The starting design is a 92-residue minibinder that lies against a largely β-stranded surface of its target, a PI3K-ABD domain-containing protein from Clupeocephala.

Target sequence: MCKSFLLLKSILVDCLLPNGMILTLECLREATLITVKHELFKEARKYPLYHLLQEESSYIFVSVTQEAEREEFYDETRRLCDLRLFQAFLKVIEPVGNREEKILNREIGICLGLFRSYKHTVSFDNVL

Starting binder sequence: EPPRITLRKEDGKIIITVEVNGKRVVGVLDDDDNNIYYIDVSPLNVKPEDVEGEYEGTFIDEDGNEYRVRVKSVLFDGILYIKILKILKLLQ

The predicted pose of the binder on its target:
């Protein structure tokens, strides 16, 4: 049977940066994380909040996989299509600065608006 | 104790109910047959240890058949991601 390498498709990936920015990138499914991160920081430079970011080399991506596990992607030569992401969402973190990142994320938790656009909450109440 | 999770398919939608510590949230997703289940549980103010791991839940298909399922869940930025691991039994 023929291999199915004939069409490369792009996907939209929502990226949450540690400065609170949420940017959507159009990436080839076969793009490496190195490429995705470079394009992300290149796009982020267009915005005033960029001054709060360190160099892109200070950061890695983290997300949720289809196995319902949180994974930090230290091997940035991996391709998007090989990560088996639960959703096309990547969070940018500083792997050594975990405490400071937690504080910042708590302060901007409501800035996850783009991520929440993929769902609806119908109701919630205390349960008897 | 483990959360109570119900995943119901209805009219092309997936209705997800999560109850933990006496509080409940309901979410709705479009059903695109990819078995992707997630819900914003930030209103419940839960810790990861309250909702993560493997436990039993309820799945109801579009015909109304109710199943006990084993699920695996992870909490990430206020969103609970839920994977059905196995159907354990038909309840009706």
């Amino acid at each position: 049977m023929c291999k199915s390498f004939l069409l490369l498709k792009s996907i939209l990936v929502d990226c949450l940066l540690p400065n609170g920015m949420i940017l959507t990138l159009e990436c080839l499914r076969e793009a490496t994380l190195i490429t995705v991160k470079h394009e992300l920081f290149k796009e982020a430079r267009k915005y005033p909040l960029y001054h709060l970011l360190q160099e892109e080399s200070s950061y890695i991506f983290v997300s949720v996989t289809q196995e319902a596990e949180r994974e930090e992607f230290y091997d940035e030569t991996r391709r998007l299509c090989d990560l088996r992401l639960f959703q096309a969402f990547l969070k940018v973190i500083e792997p050594v600065g975990n405490r400071e990142e937690k504080i910042l994320n708590r302060e901007i938790g409501i800035c996850l608006g783009l991520f929440r656009s993929y769902k609806h909450t119908v109701s919630f109440d205390n349960v008897l | 104790e483990p959360p109570r999770i119900t995943l119901r398919k209805e009219d092309g939608k997936i209705i997800i109910t999560v109850e933990v510590n006496g509080k409940r949230v309901v979410g709705v997703l479009d059903d695109d047959d990819n078995n992707i289940y997630y819900i914003d549980v930030s209103p419940l103010n839960v810790k990861p240890e309250d909702v993560e791991g493997e436990y039993e839940g309820t799945f109801i298909d579009e015909d109304g058949n109710e199943y006990r399922v084993r699920v695996k869940s992870v909490l990430f930025d206020g969103i609970l991601y839920i994977k059905i691991l196995k159907i354990l039994k038909l309840l009706q």

All structures and binding outcomes described here are computed predictions, not measurements.

Binder strand 6 runs through the interface. Its F76 rests among target V62, V64, R70, F89 and K91, its V74 covers target V64 and A68, and its L75 backbone hydrogen-bonds to target R70. Binder I36, Y38 and Y81 gather around target F86. Binder E52, K72 and D77 form salt bridges with target R70, E69 and K91, respectively, while binder K83 lies against target E67 and binder V25 against target F124. Each step alters the binder and is compared with the best design so far, called the reference.

## Step 1: Y38T

The predicted effect of Y38T is to reduce binding relative to the starting design. On strand 4, the tyrosine touches target F86 and Q87 and hydrogen-bonds to the latter, whereas threonine reaches only F86. The binder shifts, and its D77 stops packing against target K91. Losing the hold on Q87 is the likely cost, and tyrosine stays.

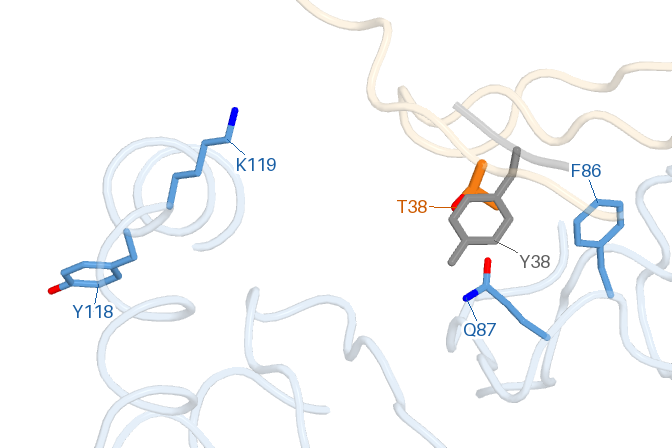
Y38T beside target F86 and Q87, with the old side chain in gray, the new one in orange and target residues in blue. Dashes in these pictures mark polar contacts in a single prediction; a bond that most other predictions lack is treated as absent in the text.

## Step 2: I36R

For binding to the target, I36R is computed to be favorable. Isoleucine at this strand 4 position meets only target F86; arginine keeps that contact and extends to target Q66 as the binder repositions. Its length probably helps, and its charge may suit a surface bearing the acidic target E67. This variant becomes the reference.

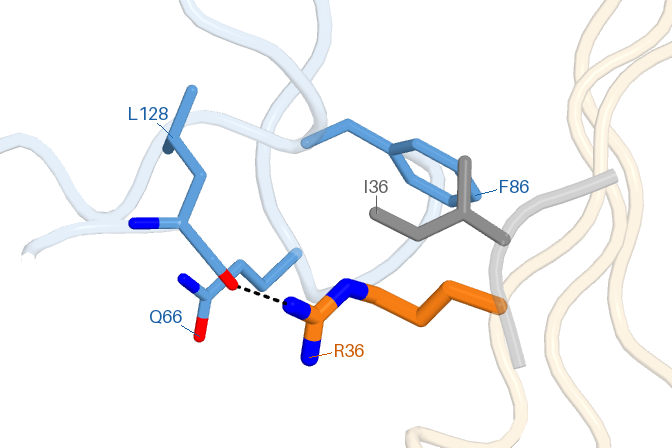
I36R with target Q66, F86 and L128.

## Step 3: K83Q

With K83Q, predicted binding goes down sharply. In the current reference, this strand 7 lysine hydrogen-bonds to the backbone of target Q66 and lies against target E67, forming a salt bridge. Glutamine keeps only the backbone bond, and binder Y38 loses its hydrogen bond to target Q87. A neutral amide apparently cannot replace the positive charge, so lysine is retained.

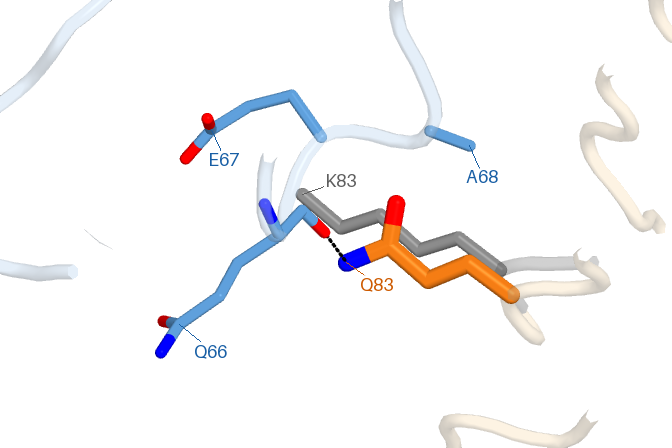
K83Q with target Q66, E67 and A68.

## Step 4: D77L

The D77L mutant is expected to bind about as well as the reference. This loop position exchanges a salt bridge to target K91 for nonpolar contact with target L16, F89 and K91. Elsewhere, binder Y38 gains contact with target F86, while binder K72 lets go of target A68 and the E67 backbone. Gains and losses seem to cancel, and the substitution is not kept.

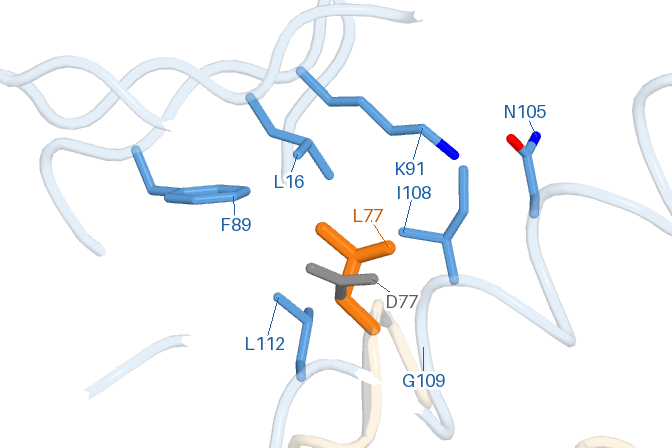
D77L near target L16, F89 and K91, with the old binder superimposed on the new pose.

## Step 5: V74L

Following V74L, the binder is predicted to hold the target about as tightly as before. Leucine preserves the strand 6 valine's contacts with target V64, A68 and R70 and adds E69. However, the binder moves: its E52 salt bridge and L75 backbone bond to target R70 break, and its F76 leaves target S63. The larger side chain brings no net benefit, and valine remains.

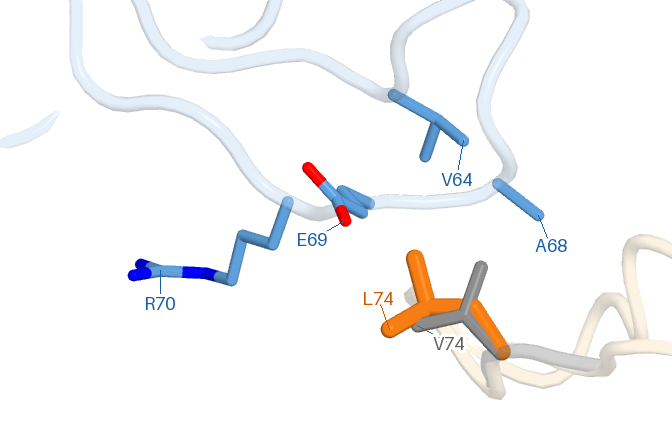
V74L with target V64, A68, E69 and R70, the old binder overlaid on the new pose.

## Step 6: V74Y

What V74Y does to modelled binding is reduce it greatly. Tyrosine touches target V64, A68 and R70 as valine does, but the binder is displaced, its E52 and L75 lose their bonds to R70, and its K72 parts from A68. The rigid ring may be too bulky here. Because leucine breaks the same R70 bonds with little effect, those losses alone do not explain the penalty. The reference is unchanged.

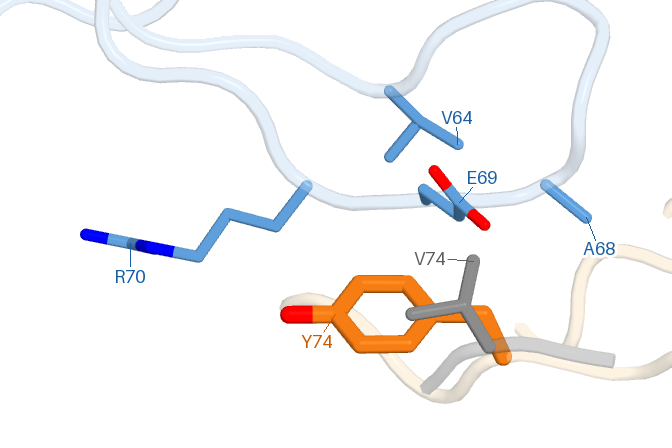
V74Y with target V64, A68, E69 and R70.

## Step 7: R36D

Against this target, R36D is predicted to be unfavorable. Aspartate still touches target F86 but falls short of Q66. Binder Y38 also loses its hydrogen bond to target Q87, and binder K72 and K83 lose their polar links to target E67. A short, negative side chain seems poorly matched to this acidic neighborhood, and arginine is kept.

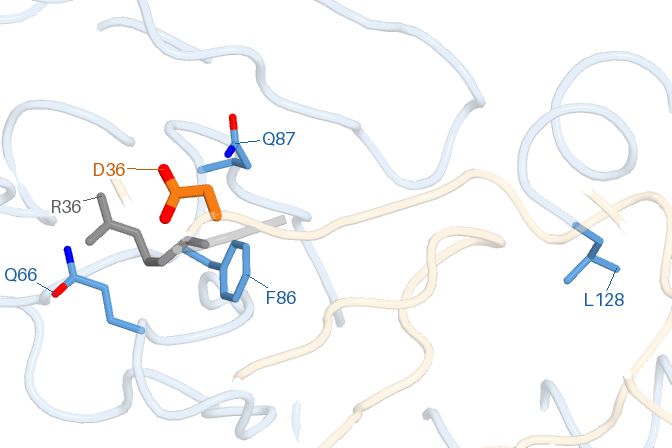
R36D with target Q66, F86 and Q87.

## Step 8: K83S

Computed binding falls steeply with K83S. Serine maintains the hydrogen bond to the target Q66 backbone but gives up both packing and charge pairing with target E67. Binder R36 gains a bond to the target F86 backbone, while binder K72 loses its bond to E67 and binder F76 its contact with target S63. As with glutamine, the missing E67 interaction is the probable cause. Lysine stays.

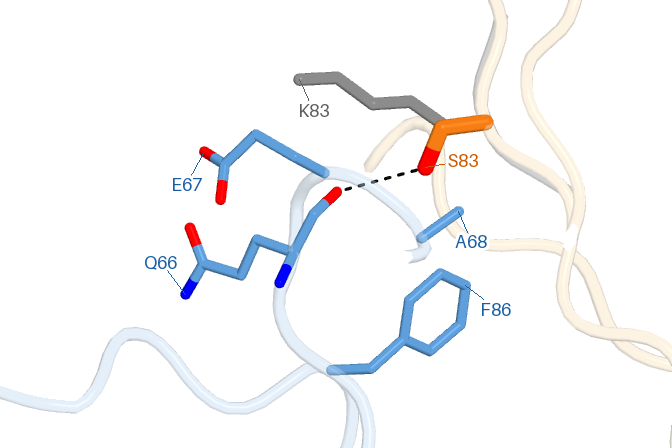
K83S with target Q66, E67, A68 and F86.

## Step 9: I82M

The I82M mutant should, by prediction, bind much as the reference does. Either side chain at this strand 7 position only grazes target F86. Binder R36 gains hydrogen bonds to the backbone of target L85 and F86, and binder Y38 gains contact with F86. The contacts do not reveal why these additions bring no advantage, and the substitution is set aside.

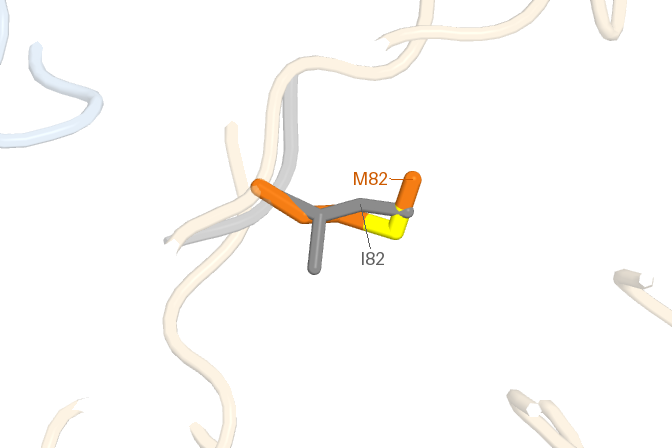
I82M with the old binder superimposed on the new pose and no target residue near enough to draw.

## Step 10: K72Q

After K72Q, the binder is expected to grip the target less tightly. The strand 6 lysine lies along target A68 and E69, pairs with the E69 charge and hydrogen-bonds to the target E67 backbone. Glutamine retains only the A68 contact, and the salt bridge from binder K83 to E67 also disappears. This acidic stretch appears to prefer a positive partner, so the reference keeps K72.

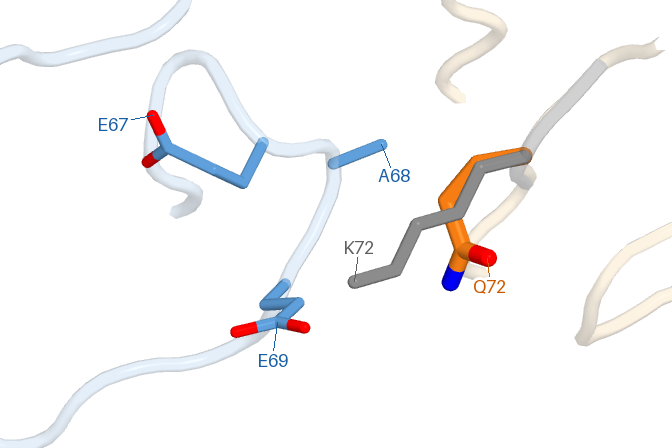
K72Q with target E67, A68 and E69.

## Step 11: F76Y

The computed effect of F76Y is a large reduction in binding. From strand 6, phenylalanine contacts target V62, S63, V64, R70, F89 and K91; tyrosine loses S63 and F89. The only chemical difference is a hydroxyl, which is costly to bury without a partner and may keep the ring from seating in this largely nonpolar site. Phenylalanine is retained.

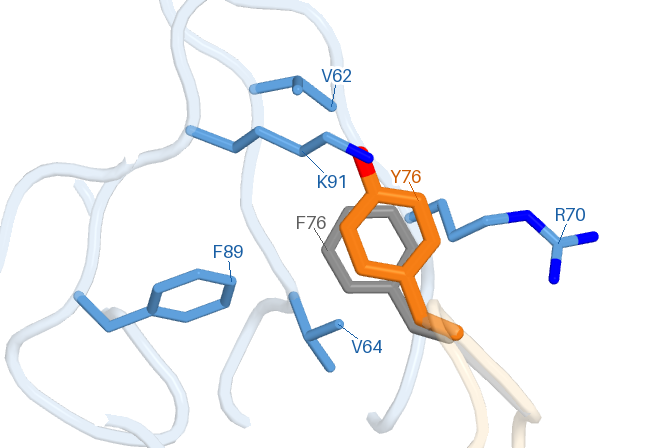
F76Y among target V62, V64, R70, F89 and K91, the old binder overlaid on the new pose.

## Step 12: D77E

For the modelled interaction with the target, D77E is favorable. Glutamate preserves the loop's salt bridge to target K91 and, being one methylene longer, also packs against target L16, F89 and K91. Leucine offers that packing without the charge, and aspartate the charge without the packing, so the benefit plausibly comes from having both. E77 joins R36 in the reference.

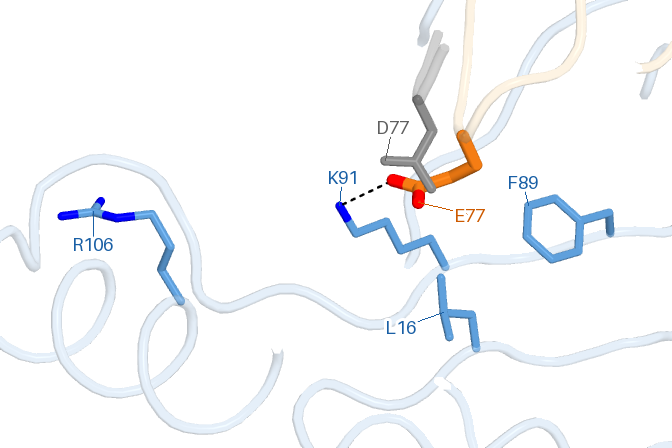
D77E with target L16, F89 and K91.

## Step 13: V28A

With V28A, predicted binding stays essentially level. Neither valine nor alanine at this strand 3 position makes persistent contact with the target, so trimming the side chain presumably takes nothing from the interface. The substitution is not carried forward.

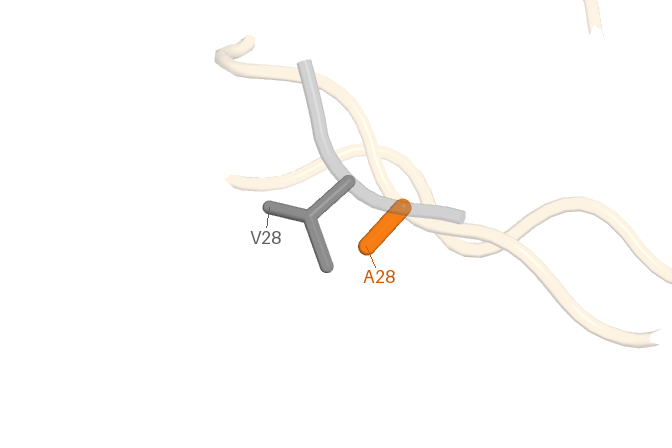
V28A, with no target residue close enough to be shown.

## Step 14: D32V

The D32V mutant is expected to bind about as avidly as the reference. A binder loop loses a negative charge and gains a nonpolar side chain, but neither residue engages the target consistently, which probably explains the indifference. Aspartate remains.

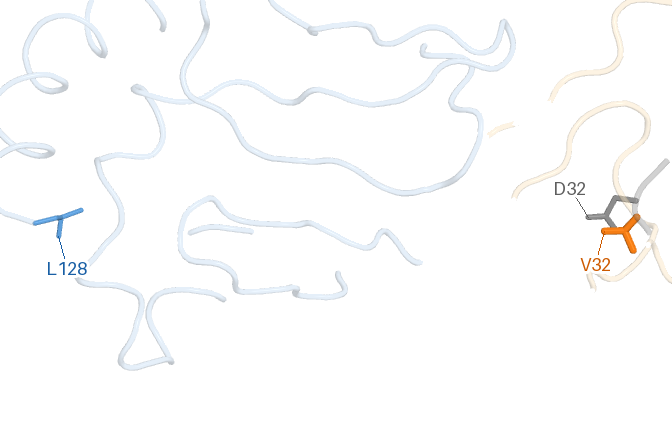
D32V with target L128.

## Step 15: F76Y

Following F76Y, now alongside E77, the binder is predicted to bind far less tightly. Tyrosine again loses target S63 and F89, and this time K91 too, leaving V62, V64 and R70. A large penalty in both backgrounds supports the inference that the site accommodates the hydroxyl poorly. The reference keeps F76.

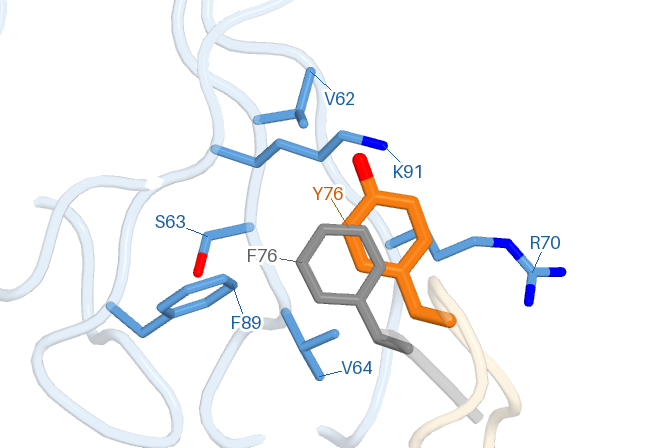
F76Y with target V62, S63, V64, R70, F89 and K91.

## Step 16: Y37W

Y37W does essentially nothing to computed binding. Both rings make only glancing contact with target F86, as might be expected on strand 4, where side chains alternate and binder positions 36 and 38 face the target. The binder shifts and its R36 loses contact with target Q66, without evident cost. Tyrosine stays.

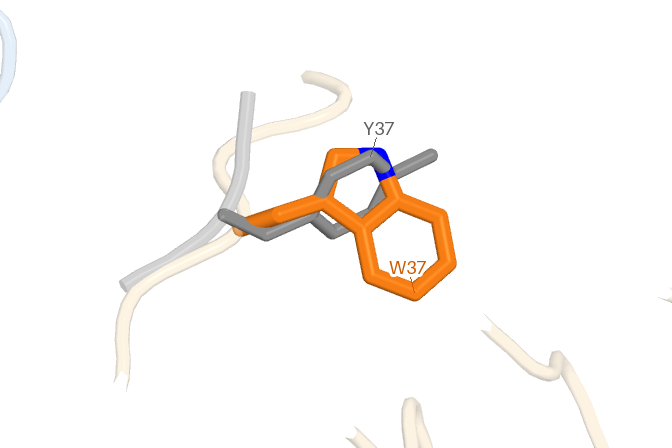
Y37W with the old binder superimposed on the new pose and no target residue within drawing range.

## Step 17: Y38T

In a binder carrying R36 and E77, Y38T is predicted to be favorable. The reference tyrosine now merely rests against target Q87, whereas threonine touches target F86 and Q87 and hydrogen-bonds to Q87. In step 1 it is tyrosine that makes these contacts, and in both comparisons the residue making them fares better. The intervening substitutions seem to have changed which side chain fits. T38 enters the reference.

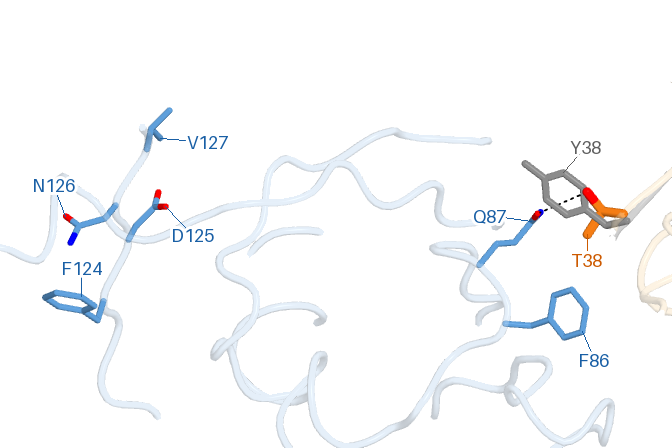
Y38T with target F86, Q87 and the segment from F124 to V127.

## Step 18: I39V

Modelled binding holds roughly steady with I39V. Although it adjoins binder T38 on strand 4, this position has no lasting target contact with either side chain, so removing a methyl group probably matters little. Isoleucine is kept.

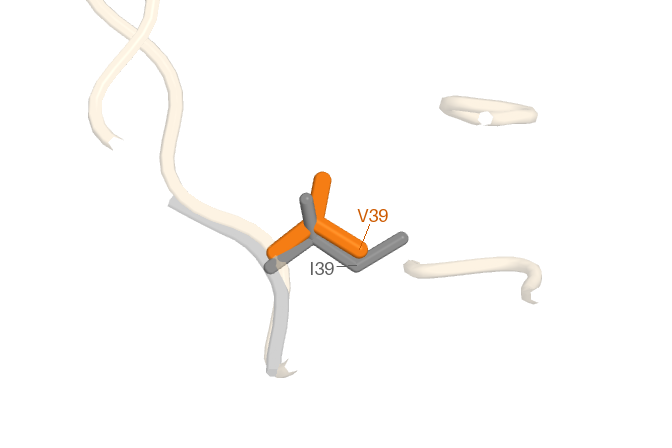
I39V, with no target residue near enough to appear.

## Step 19: E52D

The E52D mutant is predicted to bind much like the reference. Both acidic residues form a salt bridge from this binder loop to target R70, suggesting that the pairing tolerates a shorter side chain. The reference retains glutamate.

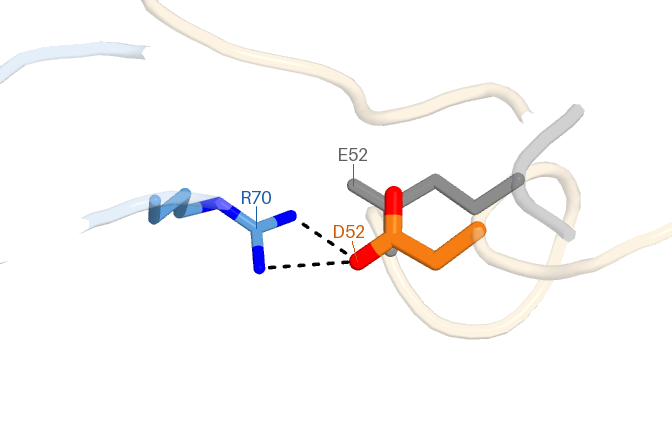
E52D with target R70.

## The resulting design and the target's preferences

The best design overall is I36R+Y38T+D77E. It is predicted to bind far better than the starting design, and its interface is modelled with confidence.

Final binder sequence: EPPRITLRKEDGKIIITVEVNGKRVVGVLDDDDNNRYTIDVSPLNVKPEDVEGEYEGTFIDEDGNEYRVRVKSVLFEGILYIKILKILKLLQ

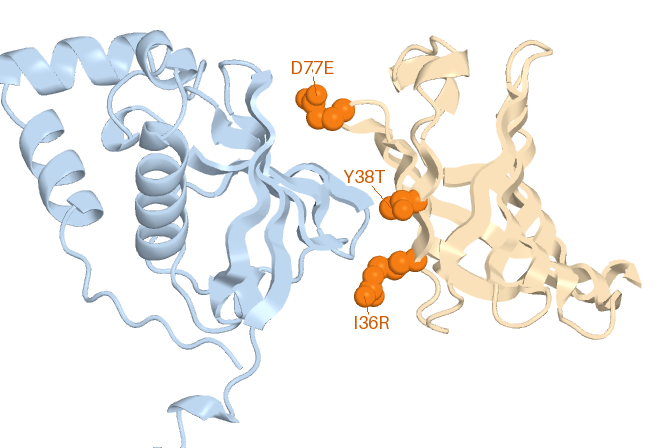
The whole final complex, with the target in pale blue, the binder in pale orange and the side chains of I36R+Y38T+D77E as orange spheres.

The predictions favor a closely fitted nonpolar center. Binder position 76 is best as phenylalanine, against target V62, V64 and F89, and position 74 as a modest aliphatic residue, with valine and leucine comparable. Tyrosine is strongly disfavored at both. The binder's L75 backbone bond to target R70 and its Y81 packing on target V64, F86 and Q87 complete this region, although neither position is varied.

Around that center, the predictions favor complementary charges with enough reach. Binder positions 72 and 83 call for lysine opposite target E67 and E69. Neutral polar replacements are to be avoided, especially at 83, even though that lysine only packs against E67 in the final model. Binder position 77 prefers glutamate, which both pairs with target K91 and lies on target L16 and F89, while either acid at binder position 52 serves target R70.

Beside target Q66, F86 and Q87, predicted binding is best with arginine at binder position 36, where aspartate is harmful. Binder position 38 needs a side chain that touches F86 while hydrogen-bonding to Q87, and once the binder carries R36 and E77, the predictions favor threonine for that role.